Q: The target is an endonuclease from Thermococcaceae, possibly a single domain of it: MKVKTLTRELVTLATDLGLEAVPEYRTGDGTRIDVAVLKDGEKLLAIELENSYKWIRQRIVYNIVKASRAGFPELWIVYPFQAPSLGWIEEYAEELDVSISILKPEELKRALACF
The starting binder is a nanobody, numbered sequentially along its chain: QVQLQESGGGLVQAGGSLTLSCAVSGLTFSKYSMGWFRQAPGKEREFVAAIRKNGRNTYYTDSVKGRFTISRDNAKNTVFLQMNSLKPEDTAVYYCAANRRSSIPYLLYYSGADYWGQGTQVTVSS

Backbone model:
Amino acid sequence: MKVKTLTRELVTLATDLGLEAVPEYRTGDGTRIDVAVLKDGEKLLAIELENSYKWIRQRIVYNIVKASRAGFPELWIVYPFQAPSLGWIEEYAEELDVSISILKPEELKRALACF
Amino acid sequence: QVQLQESGGGLVQAGGSLTLSCAVSGLTFSKYSMGWFRQAPGKEREFVAAIRKNGRNTYYTDSVKGRFTISRDNAKNTVFLQMNSLKPEDTAVYYCAANRRSSIPYLLYYSGADYWGQGTQVTVSS
Repeated sequence: MKVKTLTRELVTLATDLGLEAVPEYRTGDGTRIDVAVLKDGEKLLAIELENSYKWIRQRIVYNIVKASRAGFPELWIVYPFQAPSLGWIEEYAEELDVSISILKPEELKRALACF
Repeated sequence: QVQLQESGGGLVQAGGSLTLSCAVSGLTFSKYSMGWFRQAPGKEREFVAAIRKNGRNTYYTDSVKGRFTISRDNAKNTVFLQMNSLKPEDTAVYYCAANRRSSIPYLLYYSGADYWGQGTQVTVSS
């Protein structure tokens, strides 16, 4: 997955849809979201580009907490490998009011267009 | 035994409106994301709209944005599709779908749905 190319494509596509995409979004508690999507100052979607299968479940849990604490109601994990089974992790996301999706890079454009 | 029963289809003139309903039984409705798909004669079943189990997040195919609204009532175990400004291109059999897995690829592709309704015909005349 070519992270810089995909990030640039995300910014362009979000702009065409009337959204603001902010790469390397700095949260109020000092963490960083790979791409945040906003509209009129409202936090809509956190996107995390995960280019490694190593520790993917643990990294997803961390990203759920990060999105929740930053006030994002939706989190997309862009992941080029076979999606892991989430099990309790999905229920945990729901408890934190974060709607999570795992997307392959090629699914991202259509998903954002349906957002 | 799971049942999804669509209703509200019919014949309507272009520019008109219809509301589809899908009554769901045999599952814990609040644990499922819900969607609508449609199939015109000779075409593949295509995504129309989806709503997550929490009722907050909705998704629409581009051709219906601004005209169609998906909603759900967990107390009535029912999902709705309000269709406004209907066009002849909207003519299809509309299917309700239930998804236990809420990740977006499962919602946008018909192969991701766990349960299907029988369909209701919507016909839009010019």
How does it sit?

A: The structures and binding effects here are all predictions; no binder has been made or tested. The binder's CDR2 reaches target Glu74, Glu94 and the strand running from Ser99 to Leu103. CDR3 lies against that strand and the helix carrying Arg110, Ala111 and Cys114, while framework residues Phe47, Tyr60 and Lys65 also meet target Cys114. Each design makes replacements in the template, the best binder so far.

Q: Does Lys53→Arg/Ser103→Phe hurt predicted binding?

A: Yes, severely. In the template, CDR2's Lys53 forms a salt bridge with target Glu94, and CDR3's Ser103 hydrogen-bonds to the backbone of target Ile102. The new design has no reliable placement, and neither replacement can be singled out.

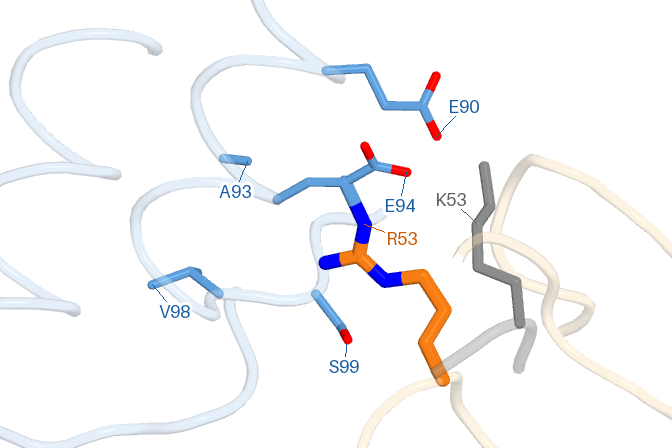
Lys53→Arg near target Glu90 and Glu94, with the old side chain gray, the new one orange and target residues blue. In every panel, a dashed line is a polar contact in that particular model; the discussion ignores those that don't recur across predictions.

Q: Is Ser103→His/Ala113→Tyr likely to harm binding?

A: No, it is likely beneficial, and becomes the template. His103 keeps serine's contacts, adds packing against target Ile102 and hydrogen-bonds to target Glu90. Binder position 113, also in CDR3, makes no lasting contact before or after. Histidine's longer reach may explain the gain, though it is not isolated.

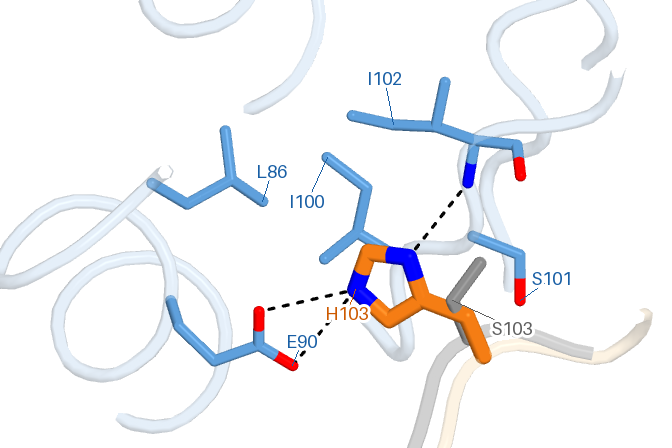
Ser103→His beside target Glu90, Ser101 and Ile102.

Q: What is the predicted effect of Arg52→Asn/Leu108→Asp?

A: Decline, and a steep one. Arg52 in CDR2 pairs with target Glu74 and hydrogen-bonds to the strand, while Leu108 in CDR3 rests on the helix. No dependable complex emerges. Losing arginine's reach or putting a charge on a hydrophobic contact could each be responsible.

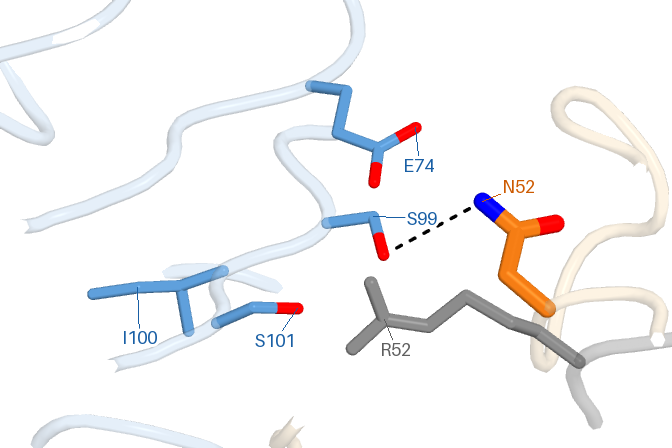
Arg52→Asn near target Glu74, Ile100 and Ser101.

Q: True or false: Asn57→Tyr is expected to outperform the template.

A: False, it falls far short. Asn57 in CDR2 hydrogen-bonds to target Glu74 and Ser99. With tyrosine the binder finds no convincing position, perhaps because a ring fits this polar spot poorly.

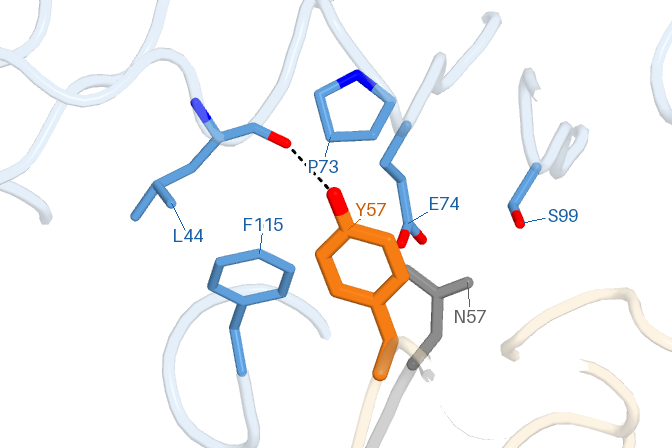
Asn57→Tyr near target Pro73, Glu74 and Ser99.

Q: Does Ser102→Arg weaken modelled binding?

A: Yes, it does. Ser102 in CDR3 only grazes target Ser101. Arginine brushes target Glu90, Ile100 and Ser101 without forming a salt bridge. The contacts offer no clear reason for the loss.

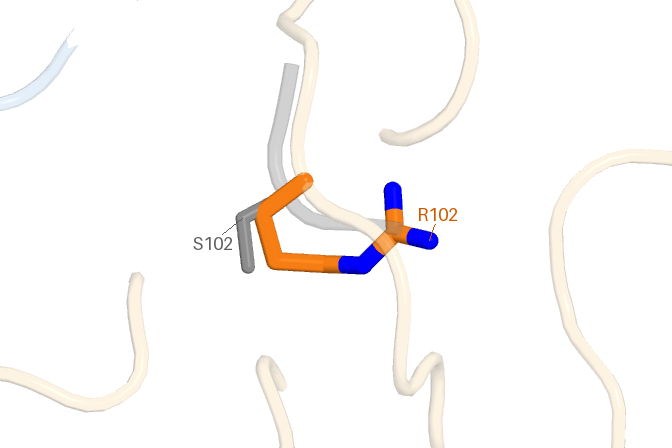
Ser102→Arg, with no target residue near enough to be drawn.

Q: Is Lys53→Arg alone likely to be harmful?

A: No, it is likely neutral, and the template keeps lysine. Either positive side chain forms the salt bridge with target Glu94. Arginine alone therefore seems an unlikely explanation for the earlier loss alongside Ser103→Phe.

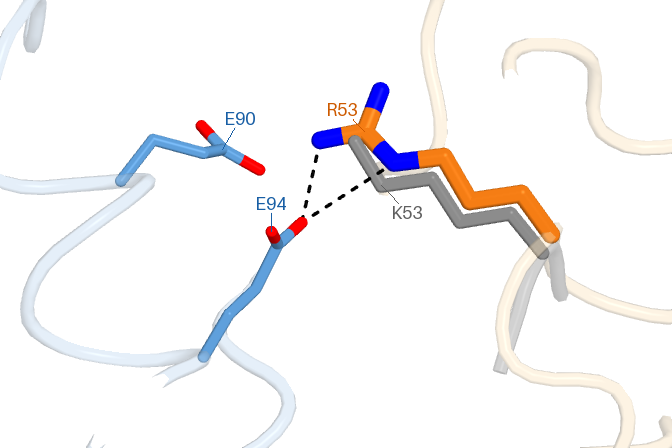
Lys53→Arg beside target Glu90 and Glu94.

Q: How would you sum up the prediction for Leu108→Trp?

A: A sharp decline. Tryptophan still lies against target Arg110, Ala111 and Cys114, but leucine's backbone hydrogen bond to Arg110 disappears. Binder His103, Ile104 and Tyr109 also lose contacts, suggesting that the large ring displaces CDR3.

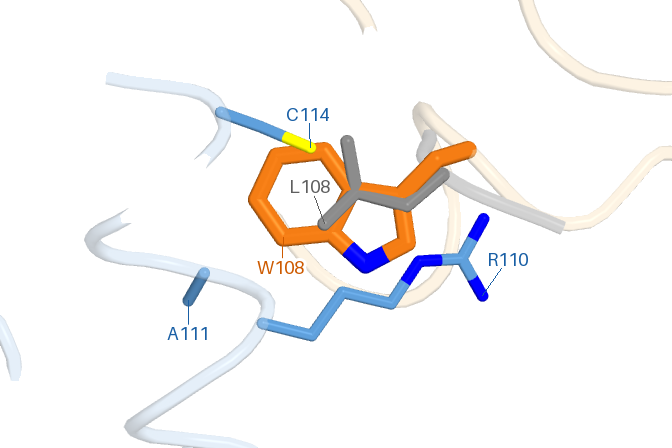
Leu108→Trp against target Arg110, Ala111 and Cys114.

Q: True or false: Tyr59→Phe should beat the template in predicted binding.

A: False, it underperforms. This CDR2 ring still packs against target Cys114 and Phe115, but without the hydroxyl it loses its hydrogen bond and packing with Glu74. Binder Arg52 also lets go of the backbone of target Ile100. The hydroxyl probably helps position CDR2.

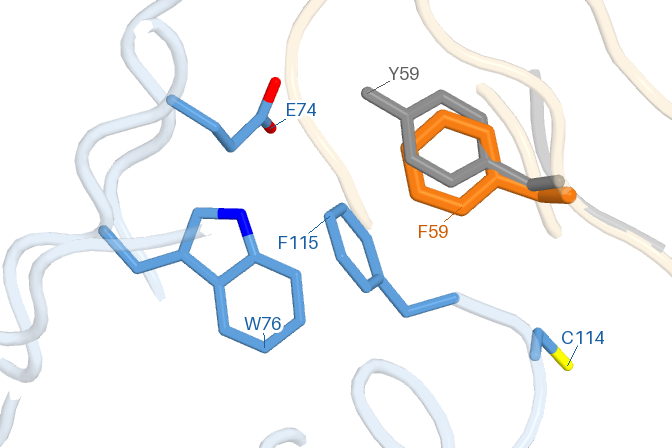
Tyr59→Phe near target Glu74, Cys114 and Phe115.

Q: Is His103→Lys/Tyr109→Lys predicted to hurt binding?

A: Yes, badly. His103 lies on the target strand and bonds to Glu90, while Tyr109 in CDR3 leans on target Arg110. The double lysine design cannot be placed with confidence. Loss of ring packing or repulsion from Arg110 could contribute.

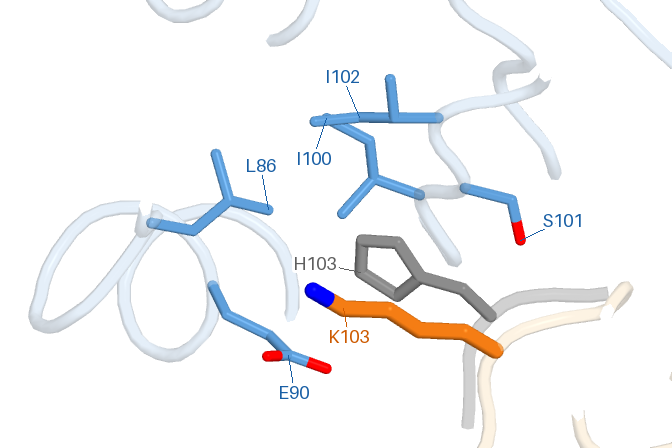
His103→Lys near target Glu90, Ser101 and Ile102.

Q: Is Ile104→Met/Pro105→Ser likely to damage binding?

A: Yes, likely by a lot. Methionine keeps isoleucine's packing on target Trp76, Ser101 and Ala111 and adds Leu103, but the backbone hydrogen bond to Ser101 goes. Proline packs against target Leu103 and Glu107, whereas serine merely skims Glu107. Binder His103 also loses target Glu90. Both replacements are more flexible, which may loosen CDR3.

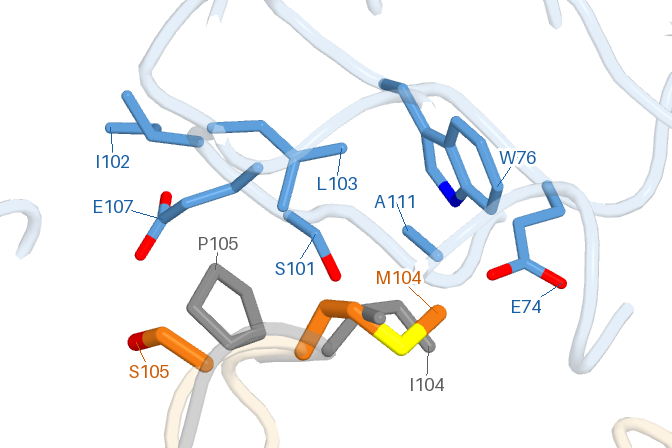
Ile104→Met/Pro105→Ser near target Trp76, Ser101, Leu103 and Glu107.

Q: Briefly, what is the computed consequence of Arg52→Gly?

A: A large decline. Glycine keeps none of arginine's contacts with target Glu74, Ser99, Ile100 and Ser101. Binder Asn54 and His103 also lose hydrogen bonds, to target Ser99 and Glu90 respectively. Arginine's long, polar side chain appears to steady its surroundings too.

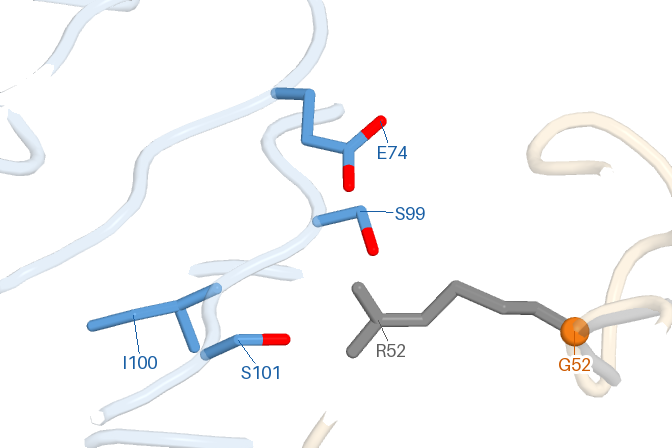
Arg52→Gly near target Glu74, Ser99, Ile100 and Ser101.

Q: True or false: Tyr59→Ile/Tyr109→Val is predicted to surpass the template.

A: False, it trails far behind, with no trustworthy binding arrangement. Tyr59 spans target Glu74, Cys114 and Phe115, and Tyr109 rests on target Arg110. Shorter, branched side chains may not cover those surfaces, though their separate effects are unknown.

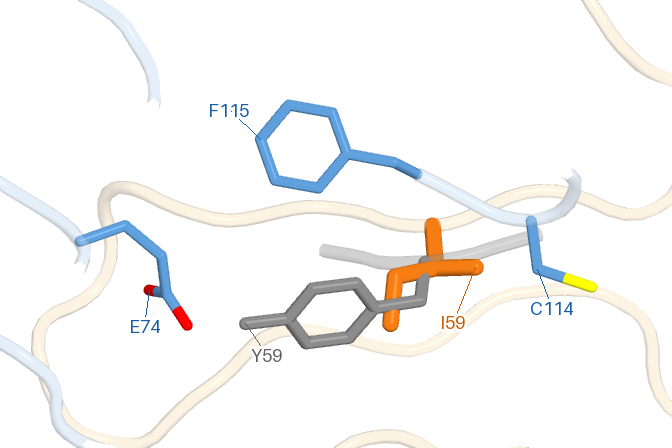
Tyr59→Ile near target Glu74, Cys114 and Phe115.

Q: Does Leu108→Ile hurt computed binding?

A: No, it helps, and this is the new template. Isoleucine keeps the backbone hydrogen bond to target Arg110 and the packing on Arg110, Ala111 and Cys114. Binder His103 gains a hydrogen bond to the backbone of target Ile100, while Ile104 stops packing on target Ser101. Different branching at the same size may seat the loop better.

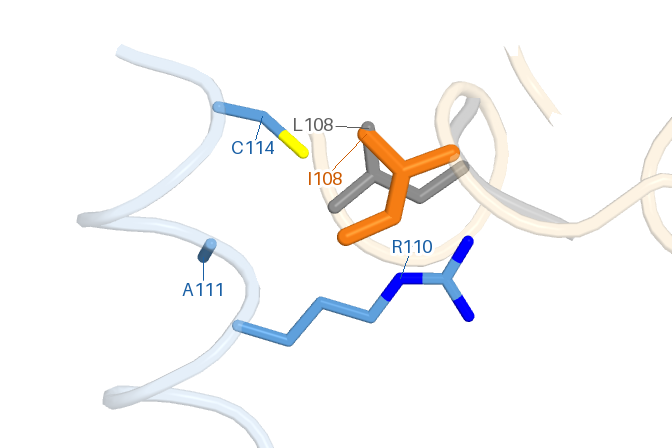
Leu108→Ile against target Arg110, Ala111 and Cys114.

Q: Is Asn57→His likely to be detrimental?

A: Yes, likely very harmful. Histidine retains the hydrogen bonds to target Glu74 and Ser99 and adds packing on Pro73. Binder Arg52 and Arg56 even gain salt bridges, to target Glu74 and Asp97, although His103 loses its bond to target Ile100. These contacts do not account for so large a drop.

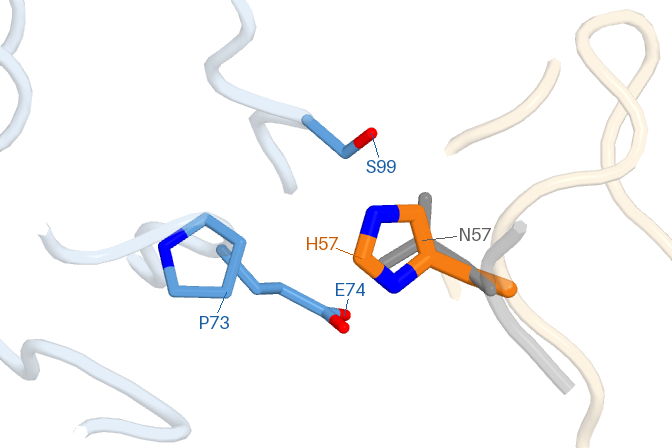
Asn57→His beside target Pro73, Glu74 and Ser99.

Q: What verdict describes the predicted effect of Asn99→Thr/His103→Phe?

A: Improvement, so it becomes the template. Phenylalanine gives up histidine's hydrogen bonds but extends its packing from target Ser101 and Ile102 to Leu86 and Ile100, a hydrophobic patch that plausibly suits it. Target Glu94 switches partners from binder Lys53 to Asn54 and Arg56. Binder position 99, in CDR3, has no stable contact either way but could share the credit. Phe103 also appears in the poorly placed Lys53→Arg/Ser103→Phe design, so its value may depend on context.

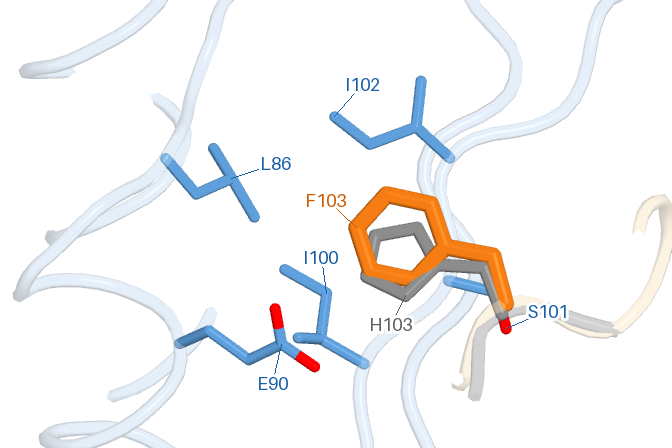
His103→Phe beside target Leu86, Ile100, Ser101 and Ile102.

Q: True or false: Arg52→Tyr/Tyr109→Arg would outdo the template in the model.

A: False, it does much worse. Tyr52 loses arginine's hydrogen bonds to target Ile100 and Ser101 and makes only glancing contacts. Arg109 trades packing on target Arg110 for a salt bridge with Glu107, and target Glu94 returns to binder Lys53. The loss fits the other Arg52 replacements, though position 109 may contribute.

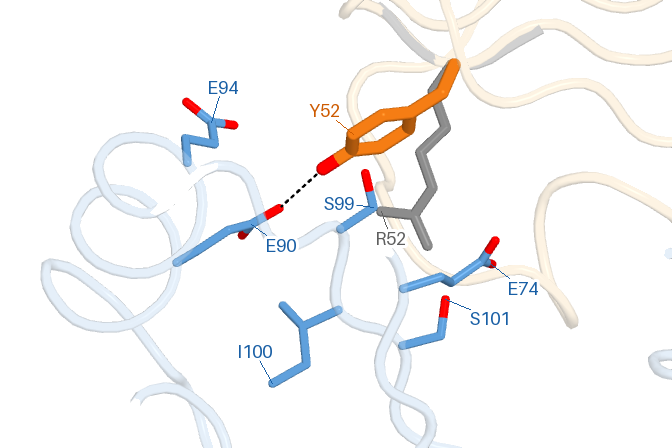
Arg52→Tyr near target Glu94, Ser99, Ile100 and Ser101.

Q: Is Ile108→Phe expected to hurt binding?

A: Yes, greatly. Phenylalanine keeps the backbone hydrogen bond to target Arg110 and packs on Ala111 and Cys114, but no longer on Arg110. As with tryptophan here, binder Ile104 loses target Ala111, suggesting that an aromatic ring crowds this spot.

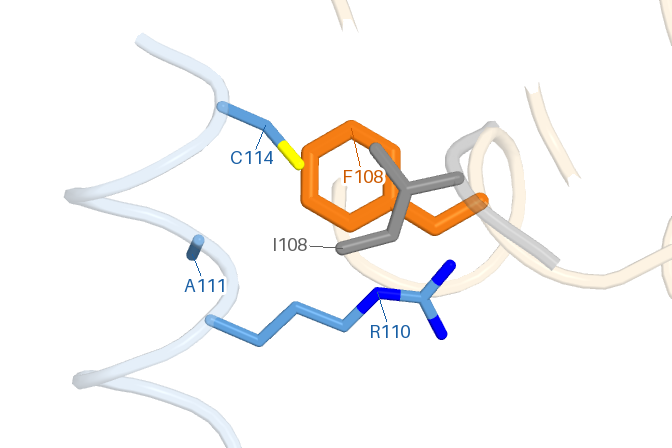
Ile108→Phe against target Arg110, Ala111 and Cys114.

Q: Which design is best overall?

A: The one carrying Asn99→Thr/Ser103→Phe/Leu108→Ile/Ala113→Tyr, which has a confidently modelled interface and is predicted to bind far better than the start: QVQLQESGGGLVQAGGSLTLSCAVSGLTFSKYSMGWFRQAPGKEREFVAAIRKNGRNTYYTDSVKGRFTISRDNAKNTVFLQMNSLKPEDTAVYYCAATRRSFIPYLIYYSGYDYWGQGTQVTVSS

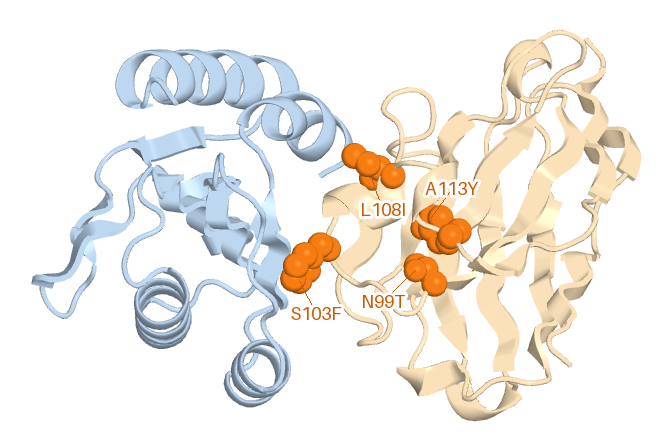
The final complex, with the target pale blue, the binder pale orange and side chains that differ from the start as orange spheres.

Q: What does this target want from a binder?

A: In CDR2, the predictions favor precise polar contacts: Arg52 reaching the target strand, a small Asn57 between target Glu74 and Ser99, and Tyr59 with its hydroxyl toward Glu74. Lysine and arginine serve about equally at binder position 53.

In CDR3, they favor close packing: a ring at 103 against the strand, Ile104 and Pro105 kept together, isoleucine at 108 against the helix, and Tyr109 on target Arg110. The support for positions 103, 104, 105 and 109 comes only from paired replacements.

They disfavor replacing Arg52, putting rings at binder positions 57 or 108, and placing arginine at 102. Added salt bridges alone are no sign of better predicted binding.